# Tracing an antibody interface on a mouse zinc finger protein

The target was mouse RanBP-type and C3HC4-type zinc finger-containing protein 1, possibly just one domain of it. The binder was an antibody Fv, numbered sequentially along each chain. Every structure and every effect on binding described here came from computation, with nothing measured experimentally.

Target sequence: GPLGSPEPVGWQCPGCTFINKPTRPGCEMCCRARPETYQIPASYQPDEEERARLAGEEEALRQYQQ

Starting design: VH: QVQLQQPGAELVKPGASVKLSCKASGYTLTFSFVHWVKQRPGRGLEWIGRIGIDSGYTAYNEKFKSKATLTVDKPSSTAYMALSSLTSADSAVYYCARVDFFGNSEELYWGQGTTLTVSS VL: QAVVTQESALTTSPGETVTLTCRSSTGAVTDDHSVNWVQEKPDHLFTGLIGGKGKRFPGVPARFSGSLIGDKAALTITGGQTEDEAIYFCALVYSKALVFGGGTKLTVL

Computed backbone of the complex, before any changes:
């Protein structure tokens, strides 16, 4: 992008090139799993939508386990 | 456990359409996909397409683009595949397979399949 | 159109190690193909074994492992059991499409 613009944060799907947010465990477009080599940046702060999704996943795990 | 419920059998006439269902029971993750797969007796598997439960995004095997339409009803956790202009070549067992992504793991669940018979 | 090829049939014995392979017509199989392995037992019972990251799905016995060997994907069963007699399919992702192999019938004598 232009000088001073930050690059999008996330992982690029190796098969379809879609850039997925760091916390997505699979590609939104093609269903490939997030690469094992991808490291979520330590300083990354999930946005409101991501936090809501992660909370829903946590609730689903609780129900799955008991 | 998540279980995928499909009707056991459907009998339809040539030229008609049918809408096959795949209902998840138990918990439902927010980031999930449902694949649809065709198996003819004694043969291998053909991928028809997939739909993202959260996004509604679809992808189709070119062979099936004019035959199949995938939809989802989020409140009921039910995926659907509509097959149009049915012929005897569409007689097969149709499976749904759900991929759930959860943190660093994947889970894969298969339905028991619906046997579709297209007969005059 | 990509074609995914598997051995038609293999025979093994209880306790033996057997490796099933999965080849792509487009070239070497890589991590980008997101290889999955699925088991079909009698009466159309399908169970996922290995996911796109090359790891076992939850509940899958440790004797099953997935890998890339040379240009092919491989499913290795270390110390096969009689209940492992089944048909095994691999599936590869190409761009946005998924393609199944023809399946390998494993007989355990």
């Amino acid at each position: 992008g232009p000088l001073g613009s930050p690059e999008p944060v996330g992982w690029q799907c190796p098969g379809c090139t879609f850039i997925n947010k760091p916390t997505r465990p699979g590609c939104e477009m093609c269903c490939r799993a997030r690469p094992e080599t991808y490291q979520i940046p330590a300083s990354y702060q999930p946005d409101e939508e991501e936090r809501a999704r992660l909370a829903g996943e946590e609730e689903a795990l609780r129900q799955y386990q008991q | 456990q998540v279980q995928l419920q499909q009707p056991g059998a459907e009998l339809v006439k040539p030229g008609a359409s049918v809408k096959l269902s795949c209902k998840a029971s138990g918990y439902t993750l927010t980031f999930s996909f449902v694949h649809w797969v065709k198996q003819r007796p004694g043969r291998g598997l053909e991928w028809i397409g997939r739909i993202g439960i959260d996004s509604g995004y679809t992808a189709y095997n070119e062979k099936f683009k004019s035959k199949a339409t995938l939809t989802v009803d989020k409140p009921s956790s039910t995926a659907y595949m509509a097959l149009s202009s049915l012929t005897s070549a569409d007689s097969a067992v149709y499976y749904c397979a759900r991929v759930d992504f959860f943190g660093n793991s994947e889970e894969l669940y298969w339905g028991q399949g619906t046997t579709l018979t297209v007969s005059s | 159109q990509a074609v995914v090829t598997q051995e038609s049939a293999l025979t093994t014995s209880p306790g033996e190690t057997v490796t099933l392979t999965c080849r792509s017509s487009t070239g070497a199989v890589t991590d980008d193909h997101s290889v999955n392995w699925v088991q079909e037992k009698p009466d159309h019972l399908f169970t996922g074994l290995i996911g796109g990251k090359g790891k076992r799905f939850p509940g899958v016995p440790a004797r099953f492992s997935g890998s890339l060997i040379g240009d092919k994907a491989a499913l290795t069963i270390t110390g096969g059991q009689t209940e492992d007699e089944a048909i095994y399919f691999c599936a590869l992702v190409y761009s946005k499409a998924l393609v199944f192999g023809g399946g390998t019938k494993l007989t355990v004598l």

The starting design spanned two parts of the target. Along the target loop from Arg24 to Glu36 lay heavy-chain Phe31, Phe33, Tyr57 and Phe101, while heavy-chain Arg50 hydrogen-bonded to the backbone of target Met29. The light chain gathered around target Arg32 and formed a salt bridge with target Glu36. Heavy-chain Tyr27, Leu29, Phe102 and Glu107 rested against a helical stretch, at target Glu57, Ala60, Leu61 and Tyr64.

Each mutant was built on, and compared with, the best design so far, called the reference.

## 1. Heavy-chain positions 27, 30 and 109

The first mutant combined heavy-chain Tyr27→Leu, Thr30→Asn and Tyr109→Ala. Tyr27 had rested on target Ala60, Thr30 had grazed target Arg53 and Glu57, and Tyr109 had grazed target Tyr64.

For this mutant, predicted association with the target was disfavored relative to the reference. It could not be placed reliably on the target. All three positions had faced the helical stretch, but none could be singled out.

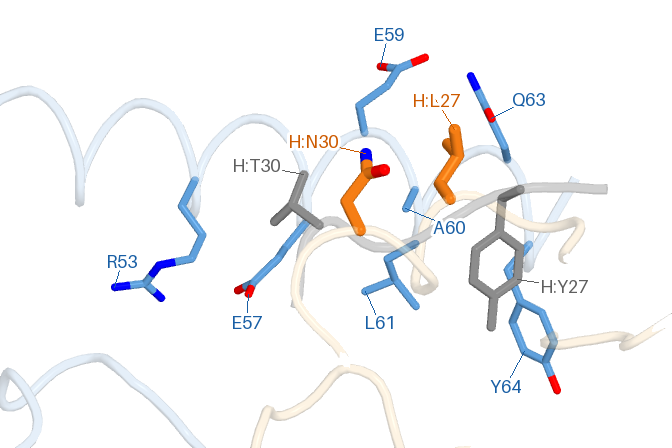
Heavy-chain Tyr27→Leu and Thr30→Asn near target Arg53, Glu57 and Ala60, with old side chains gray, new ones orange and target residues blue. Throughout, dashed lines are the polar contacts of just the one model drawn; the text follows the consensus of the predictions, so the two can differ.

## 2. Heavy-chain positions 52, 105 and 106

The changes were heavy-chain Gly52→Leu, Ser105→Ile and Glu106→Gln. The first two residues had made no lasting target contact, and Glu106 had only brushed target Ala33.

Together they were predicted to enhance affinity, and the mutant became the reference. Heavy-chain Leu52 now lay against target Glu28 and heavy-chain Ile105 against target Tyr64, while the contact at 106 stayed faint. The larger nonpolar side chains may have filled empty space, since both an aromatic ring and the carbon stem of glutamate offer surface to cover.

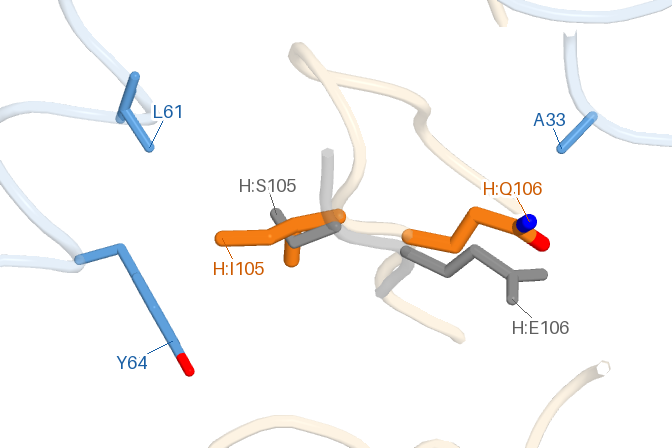
Heavy-chain Ser105→Ile and Glu106→Gln with target Ala33, Leu61 and Tyr64.

## 3. Heavy-chain positions 50 and 52

This mutant carried heavy-chain Arg50→Ile and Leu52→Phe. Arg50 had bonded to the backbone of target Met29 and pressed against target Cys30 and Cys31. Leu52 had covered target Glu28.

As far as predicted binding went, the pair was highly detrimental. No dependable model of the complex emerged. An isoleucine side chain cannot donate a hydrogen bond, and phenylalanine might have crowded its site, but this mutant could not separate those explanations.

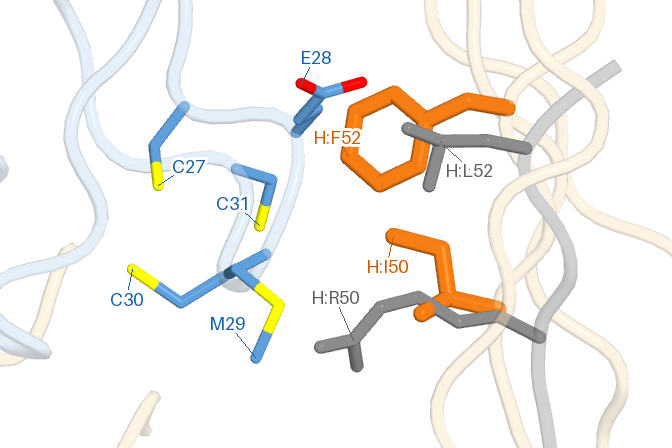
Heavy-chain Arg50→Ile and Leu52→Phe beside target residues Cys27 to Cys31.

## 4. Heavy-chain positions 29 and 108, light-chain position 54

Heavy-chain Leu29→Ser and Leu108→Trp were joined by light-chain Gly54→Ser. Of the old residues, only Leu29 had held steady contacts, with target Ala52 and Arg53.

The mutant's modelled association was less favorable than the reference's. Heavy-chain Ser29 merely skimmed target Ala60, and the other new residues stayed clear of the target. The salt bridge between heavy-chain Lys74 and target Glu49 also disappeared. Lost nonpolar contact with the helical stretch was a plausible cause.

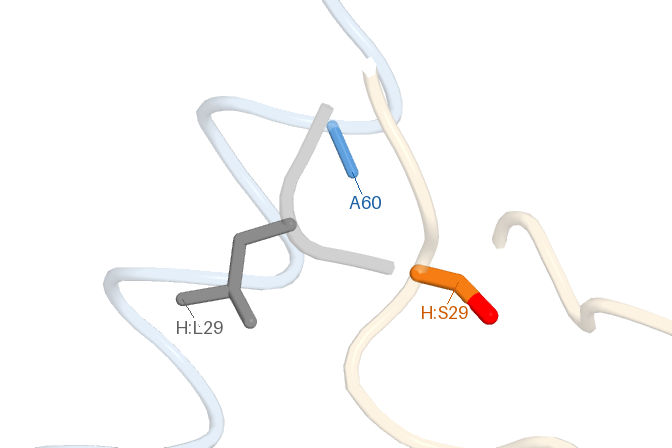
Heavy-chain Leu29→Ser with target Ala60.

## 5. Heavy-chain position 50

Heavy-chain Arg50→Val was made alone, replacing the residue that touched target Met29, Cys30 and Cys31.

The change was predicted to reduce affinity sharply, and again the binder's position was uncertain. Valine, like isoleucine, is short, branched and nonpolar. Both results suggested that this site needed arginine's reach and its hydrogen bond to the target backbone.

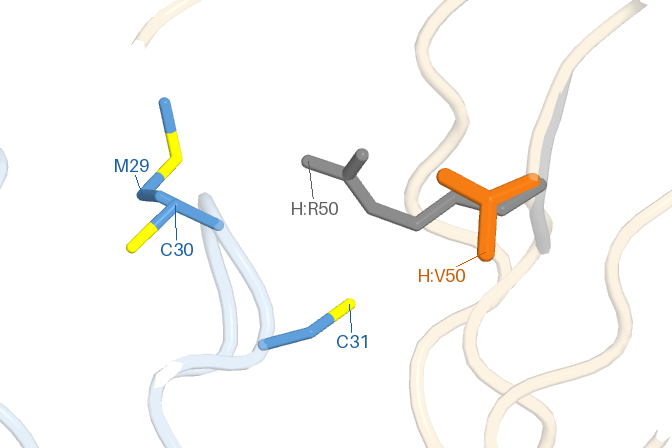
Heavy-chain Arg50→Val with target Met29, Cys30 and Cys31.

## 6. Heavy-chain positions 27 and 107

The changes were heavy-chain Tyr27→Trp and Glu107→Asn. In the current reference, neither old residue touched the target consistently.

For predicted binding the pair was beneficial, and it was carried forward. Neither new residue made a steady contact, although heavy-chain Phe31 gained one with target Cys27 and light-chain Asp32 with target Pro14. Any effect was probably indirect, and the contacts did not reveal its source.

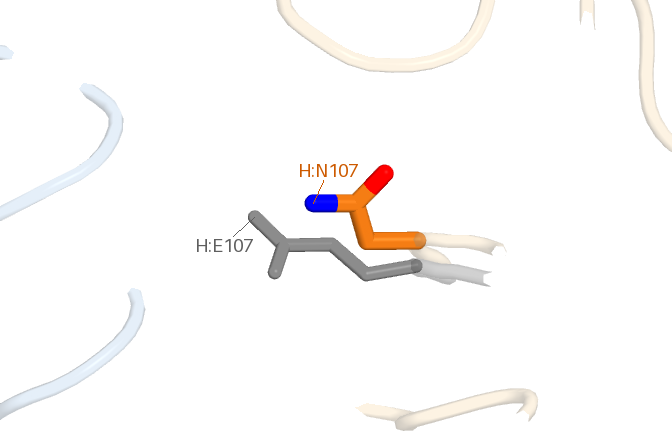
Heavy-chain Glu107→Asn, with no target residue near enough to be drawn.

## 7. Light-chain position 94

Light-chain Tyr94→Ile replaced a residue that had only grazed target Arg32.

With this change, computed association was favored over the reference, so the mutant took its place. The isoleucine touched target Arg32 just as lightly, and heavy-chain Phe31 lost its contact with target Cys27. The contacts did not account for the gain.

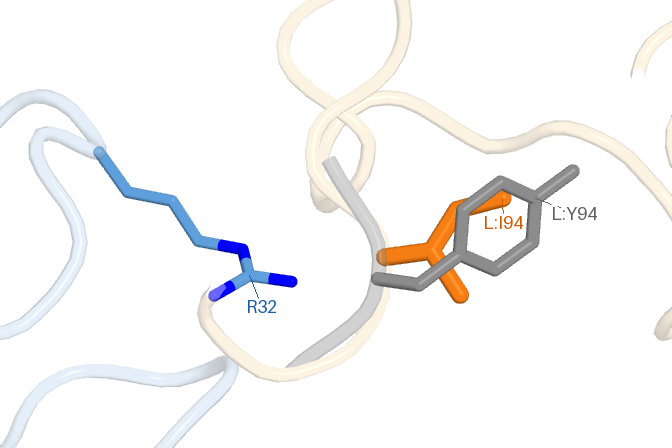
Light-chain Tyr94→Ile with target Arg32.

## 8. Light-chain position 96

Light-chain Lys96→Leu altered a side chain lying against target Cys16 and Cys30.

It was predicted to leave affinity about the same, and the reference stayed. The leucine kept target Cys16 and exchanged Cys30 for Met29. Lysine had probably contributed mainly through its carbon chain, a role leucine could also fill.

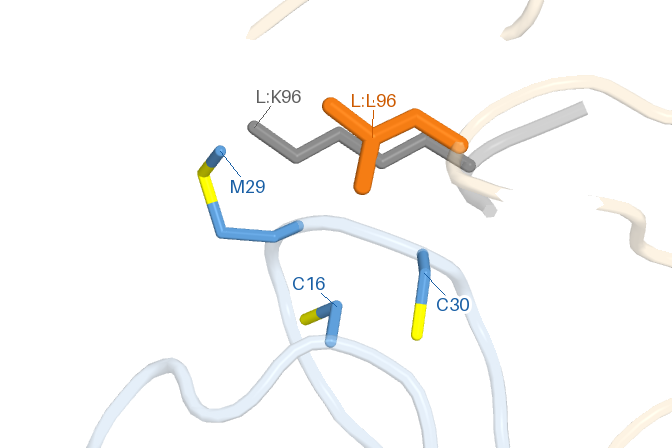
Light-chain Lys96→Leu with target Cys16, Met29 and Cys30.

## 9. Heavy-chain positions 105 and 107, light-chain position 54

This mutant combined heavy-chain Ile105→Gly and Asn107→Glu with light-chain Gly54→Leu. Only Ile105 had been in steady contact, against target Tyr64.

The modelled effect on binding was severely detrimental, with no trustworthy placement on the target. Glycine removed a contacting side chain and could have loosened its loop. However, glutamate reversed part of an earlier favorable pair and leucine added bulk, so the cause remained open.

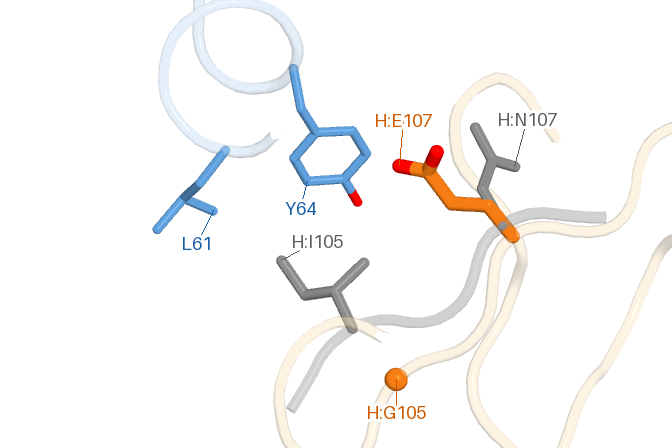
Heavy-chain Ile105→Gly and Asn107→Glu with target Leu61 and Tyr64.

## 10. Heavy-chain position 29

Heavy-chain Leu29→Ser was now made alone, at the residue resting on target Ala52 and Arg53.

Predicted association was weaker than for the reference. The serine only brushed target Ala52, Arg53 and Gly56, and neighboring heavy-chain Thr28 lost its contact with that glycine. A small polar side chain apparently could not replace leucine on this helical surface, consistent with mutant 4.

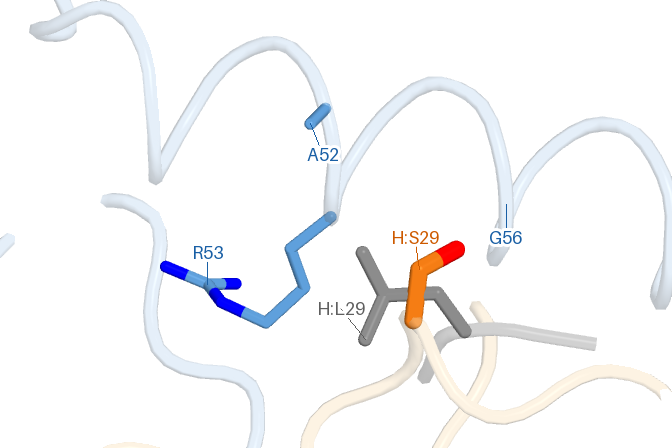
Heavy-chain Leu29→Ser with target Ala52, Arg53 and Gly56.

## 11. Heavy-chain positions 30, 33 and 57

The heavy-chain changes were Thr30→Asn, Phe33→Val and Tyr57→Ile. Thr30 had touched target Glu57, Phe33 target Glu28 and Cys31, and Tyr57 target Glu28 and Met29.

The set was expected to lower affinity greatly. In the heavy chain, Asn30 lost steady contact, Val33 kept only target Cys31, and Ile57 kept only target Glu28. Heavy-chain Leu29 also left its partners. Reduced coverage of both loop and helix probably outweighed a new hydrogen bond between heavy-chain Trp27 and target Gln63.

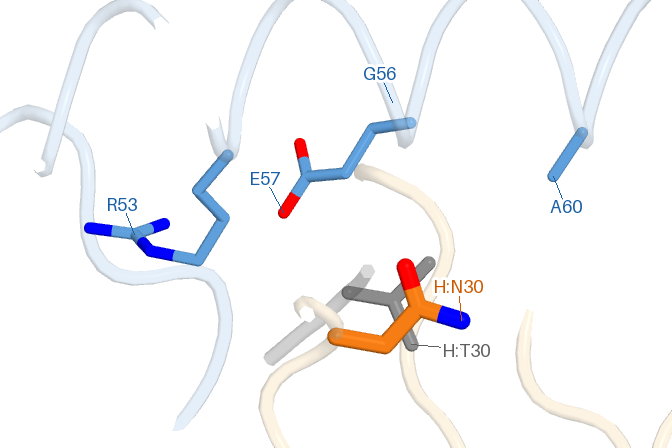
Heavy-chain Thr30→Asn with target Arg53, Gly56, Glu57 and Ala60.

## 12. Light-chain positions 34, 95 and 96

Light-chain Ser34→Glu, Ser95→Gly and Lys96→Leu came together. Ser34 had grazed target Arg32, Ser95 had bonded to it through its own backbone, and Lys96 had touched target Cys16 and Cys30.

In the prediction these changes were beneficial, and all three entered the reference. Light-chain Glu34 lay against target Arg32 and hydrogen-bonded to the backbone of target Ala33. Light-chain Gly95 kept the backbone bond, which needs no side chain, and light-chain Leu96 covered target Cys16, Met29 and Cys30. Heavy-chain Asp54 lost its salt bridge with target Arg24.

Because the leucine alone had been neutral, the gain probably involved the other changes. An acidic residue beside an arginine was an appealing explanation, though it was never isolated.

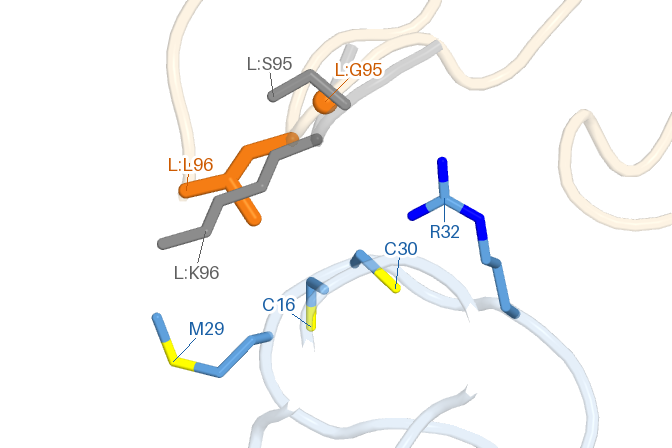
Light-chain Ser95→Gly and Lys96→Leu with target Cys16, Met29, Cys30 and Arg32.

## 13. Heavy-chain positions 29 and 102

This mutant paired heavy-chain Leu29→Asn with Phe102→Pro. Leu29 had touched target Ala52 and Arg53, while Phe102 had spread across target Glu57, Ala60, Leu61 and Tyr64.

Its computed association was strongly disfavored relative to the reference. Heavy-chain Asn29 hydrogen-bonded to the backbone of target Ala52, and heavy-chain Pro102 reached only target Ala60 and Leu61. New polar contacts, here and elsewhere, seemed unable to repay the loss of two large nonpolar side chains.

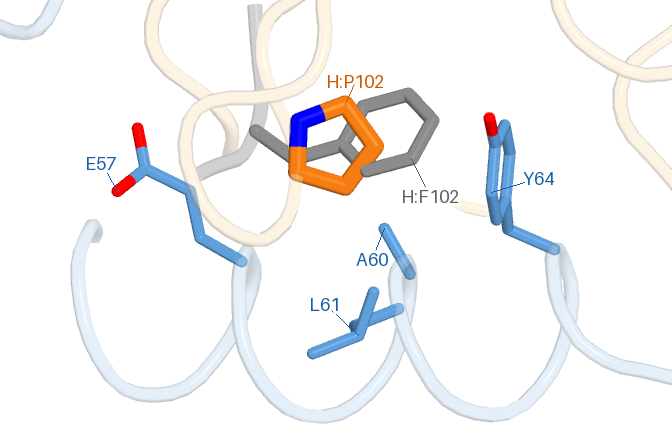
Heavy-chain Phe102→Pro with target Glu57, Ala60, Leu61 and Tyr64.

## 14. Heavy-chain positions 29 and 102, light-chain position 54

Heavy-chain Leu29→Asn and Phe102→Pro, both facing the helical stretch, were combined with light-chain Gly54→Ser, at a position without steady target contact.

The combination was predicted to cut affinity heavily. The asparagine and proline made the same contacts as before, and heavy-chain Ile105 lost target Tyr64. The serine stayed away from the target and offered no evident compensation.

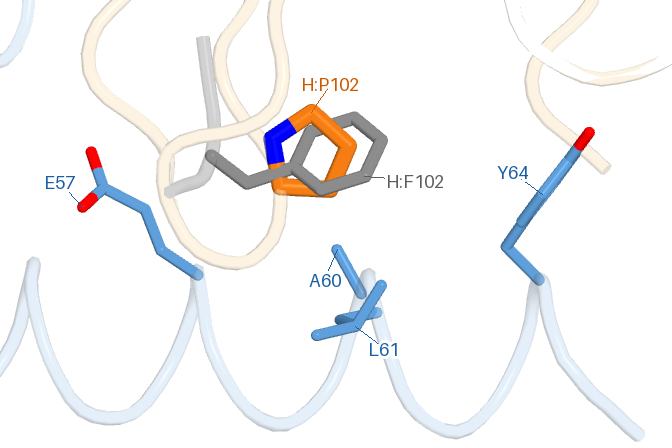
Heavy-chain Phe102→Pro in this mutant, beside target Glu57, Ala60, Leu61 and Tyr64.

## 15. Heavy-chain position 103, light-chain position 55

The changes were heavy-chain Gly103→Val and light-chain Lys55→Leu. The glycine had skimmed target Pro25, and the lysine had formed a salt bridge with target Glu36.

For modelled binding, the pair was detrimental. The valine reached target Leu61, but the leucine made no steady contact, and heavy-chain Asn104 also let go of target Glu36. Leaving that acidic residue without its partners may have been costly, although valine could also have strained a loop built around glycine.

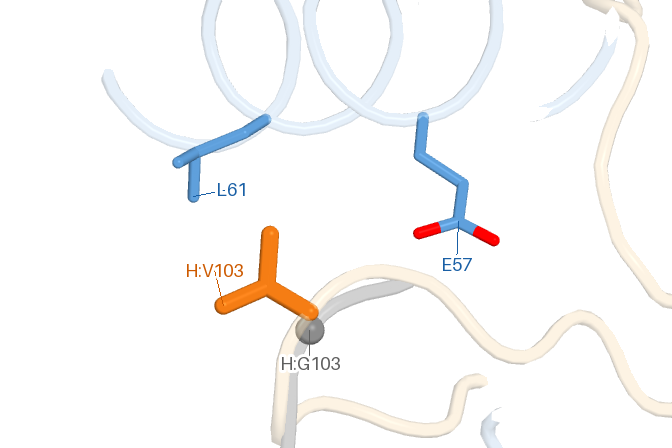
Heavy-chain Gly103→Val with target Glu57 and Leu61.

## 16. Heavy-chain position 102

Heavy-chain Phe102→Pro was made alone, removing the ring that lay on target Glu57, Ala60, Leu61 and Tyr64.

Predicted association fell below that of the reference. The proline only grazed target Leu61, and heavy-chain Leu29 shifted from target Ala52 and Arg53 to Glu57. Proline probably covered too little surface, and it also restricts backbone shape. The larger losses in mutants 13 and 14 suggested that heavy-chain Asn29 had added its own penalty.

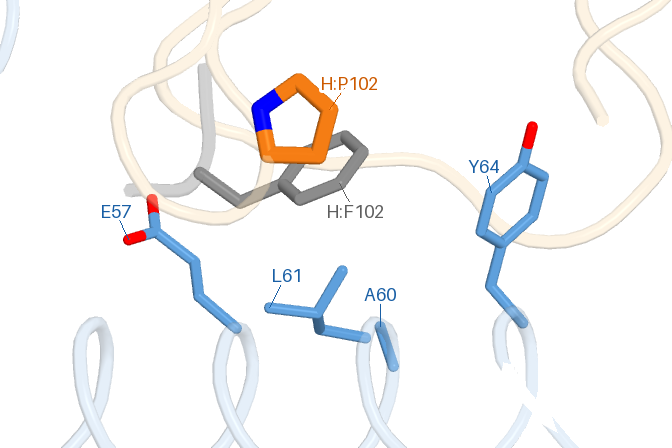
Heavy-chain Phe102→Pro near target Glu57, Ala60, Leu61 and Tyr64.

## 17. Heavy-chain position 57

Heavy-chain Tyr57→Ile replaced the ring touching target Glu28 and Met29.

The change was predicted to roughly preserve affinity and was not carried forward. The isoleucine retained only target Glu28, which heavy-chain Phe31 now touched too. The ring therefore seemed dispensable. That pointed to heavy-chain Thr30→Asn or Phe33→Val for the loss in mutant 11, although the reference had since changed.

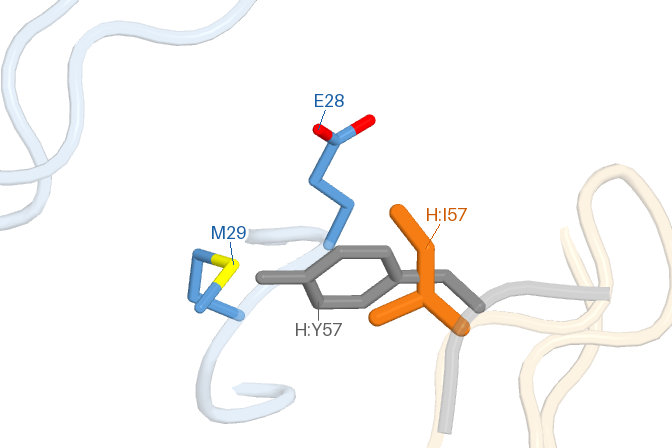
Heavy-chain Tyr57→Ile with target Glu28 and Met29.

## 18. Light-chain positions 32 and 34

This mutant carried light-chain Asp32→Phe and Glu34→Leu. Asp32 had touched target Pro14 and bonded through its backbone to target Arg32. Glu34 had lain against that arginine and bonded to the backbone of target Ala33.

The predicted effect on binding was detrimental. The phenylalanine rested on target Pro14 and Arg32, and the leucine on target Cys31, but both hydrogen bonds were gone. This positively charged part of the loop apparently preferred acidic partners to added nonpolar bulk.

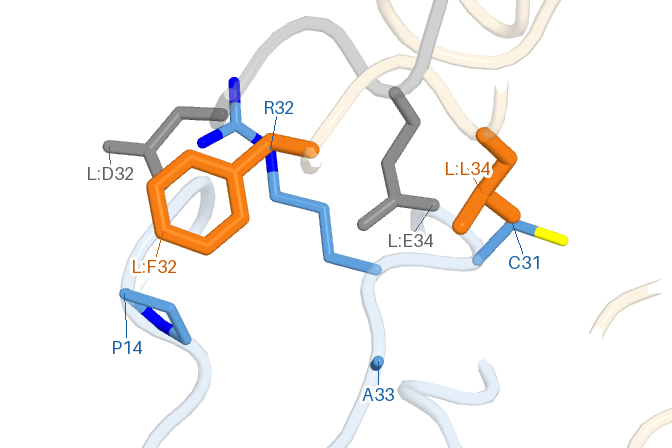
Light-chain Asp32→Phe and Glu34→Leu with target Pro14, Cys31, Arg32 and Ala33.

## The resulting design

The best design was mutant 12, predicted to bind far better than the start, with a confidently modelled interface. It carried heavy-chain Tyr27→Trp, Gly52→Leu, Ser105→Ile, Glu106→Gln and Glu107→Asn, plus light-chain Ser34→Glu, Tyr94→Ile, Ser95→Gly and Lys96→Leu.

Final design: VH: QVQLQQPGAELVKPGASVKLSCKASGWTLTFSFVHWVKQRPGRGLEWIGRILIDSGYTAYNEKFKSKATLTVDKPSSTAYMALSSLTSADSAVYYCARVDFFGNIQNLYWGQGTTLTVSS VL: QAVVTQESALTTSPGETVTLTCRSSTGAVTDDHEVNWVQEKPDHLFTGLIGGKGKRFPGVPARFSGSLIGDKAALTITGGQTEDEAIYFCALVIGLALVFGGGTKLTVL

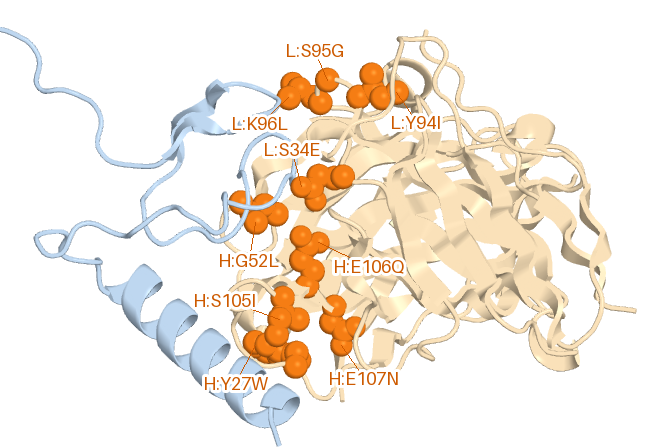
The whole final complex, with the target pale blue, the binder pale orange and side chains that differ from the start as orange spheres.

## What this target wants from a binder

On the target's helical stretch, the predictions favored substantial nonpolar side chains: heavy-chain Leu29 against Ala52 and Arg53, and heavy-chain Phe102 across Glu57, Ala60, Leu61 and Tyr64. Single changes supported both. Heavy-chain Ile105 on target Tyr64 fitted the pattern but was changed only in combinations.

On the target loop, they most clearly favored heavy-chain Arg50, reaching the backbone of target Met29. Heavy-chain Phe31, Phe33, Leu52 and Phe101 supplied the surrounding nonpolar contacts, though their individual worth was not established. Heavy-chain position 57 accepted tyrosine or isoleucine, and light-chain position 96 lysine or leucine. Light-chain position 94 favored isoleucine over tyrosine, for reasons unknown.

Evidence from grouped changes favored acidic light-chain Asp32 and Glu34 near target Arg32, and basic light-chain Lys55 opposite target Glu36.

The predictions argued against short nonpolar residues at heavy-chain position 50, small polar ones at heavy-chain position 29, proline at heavy-chain position 102, and replacing the light chain's charged contacts around target Arg32 and Glu36 with nonpolar side chains.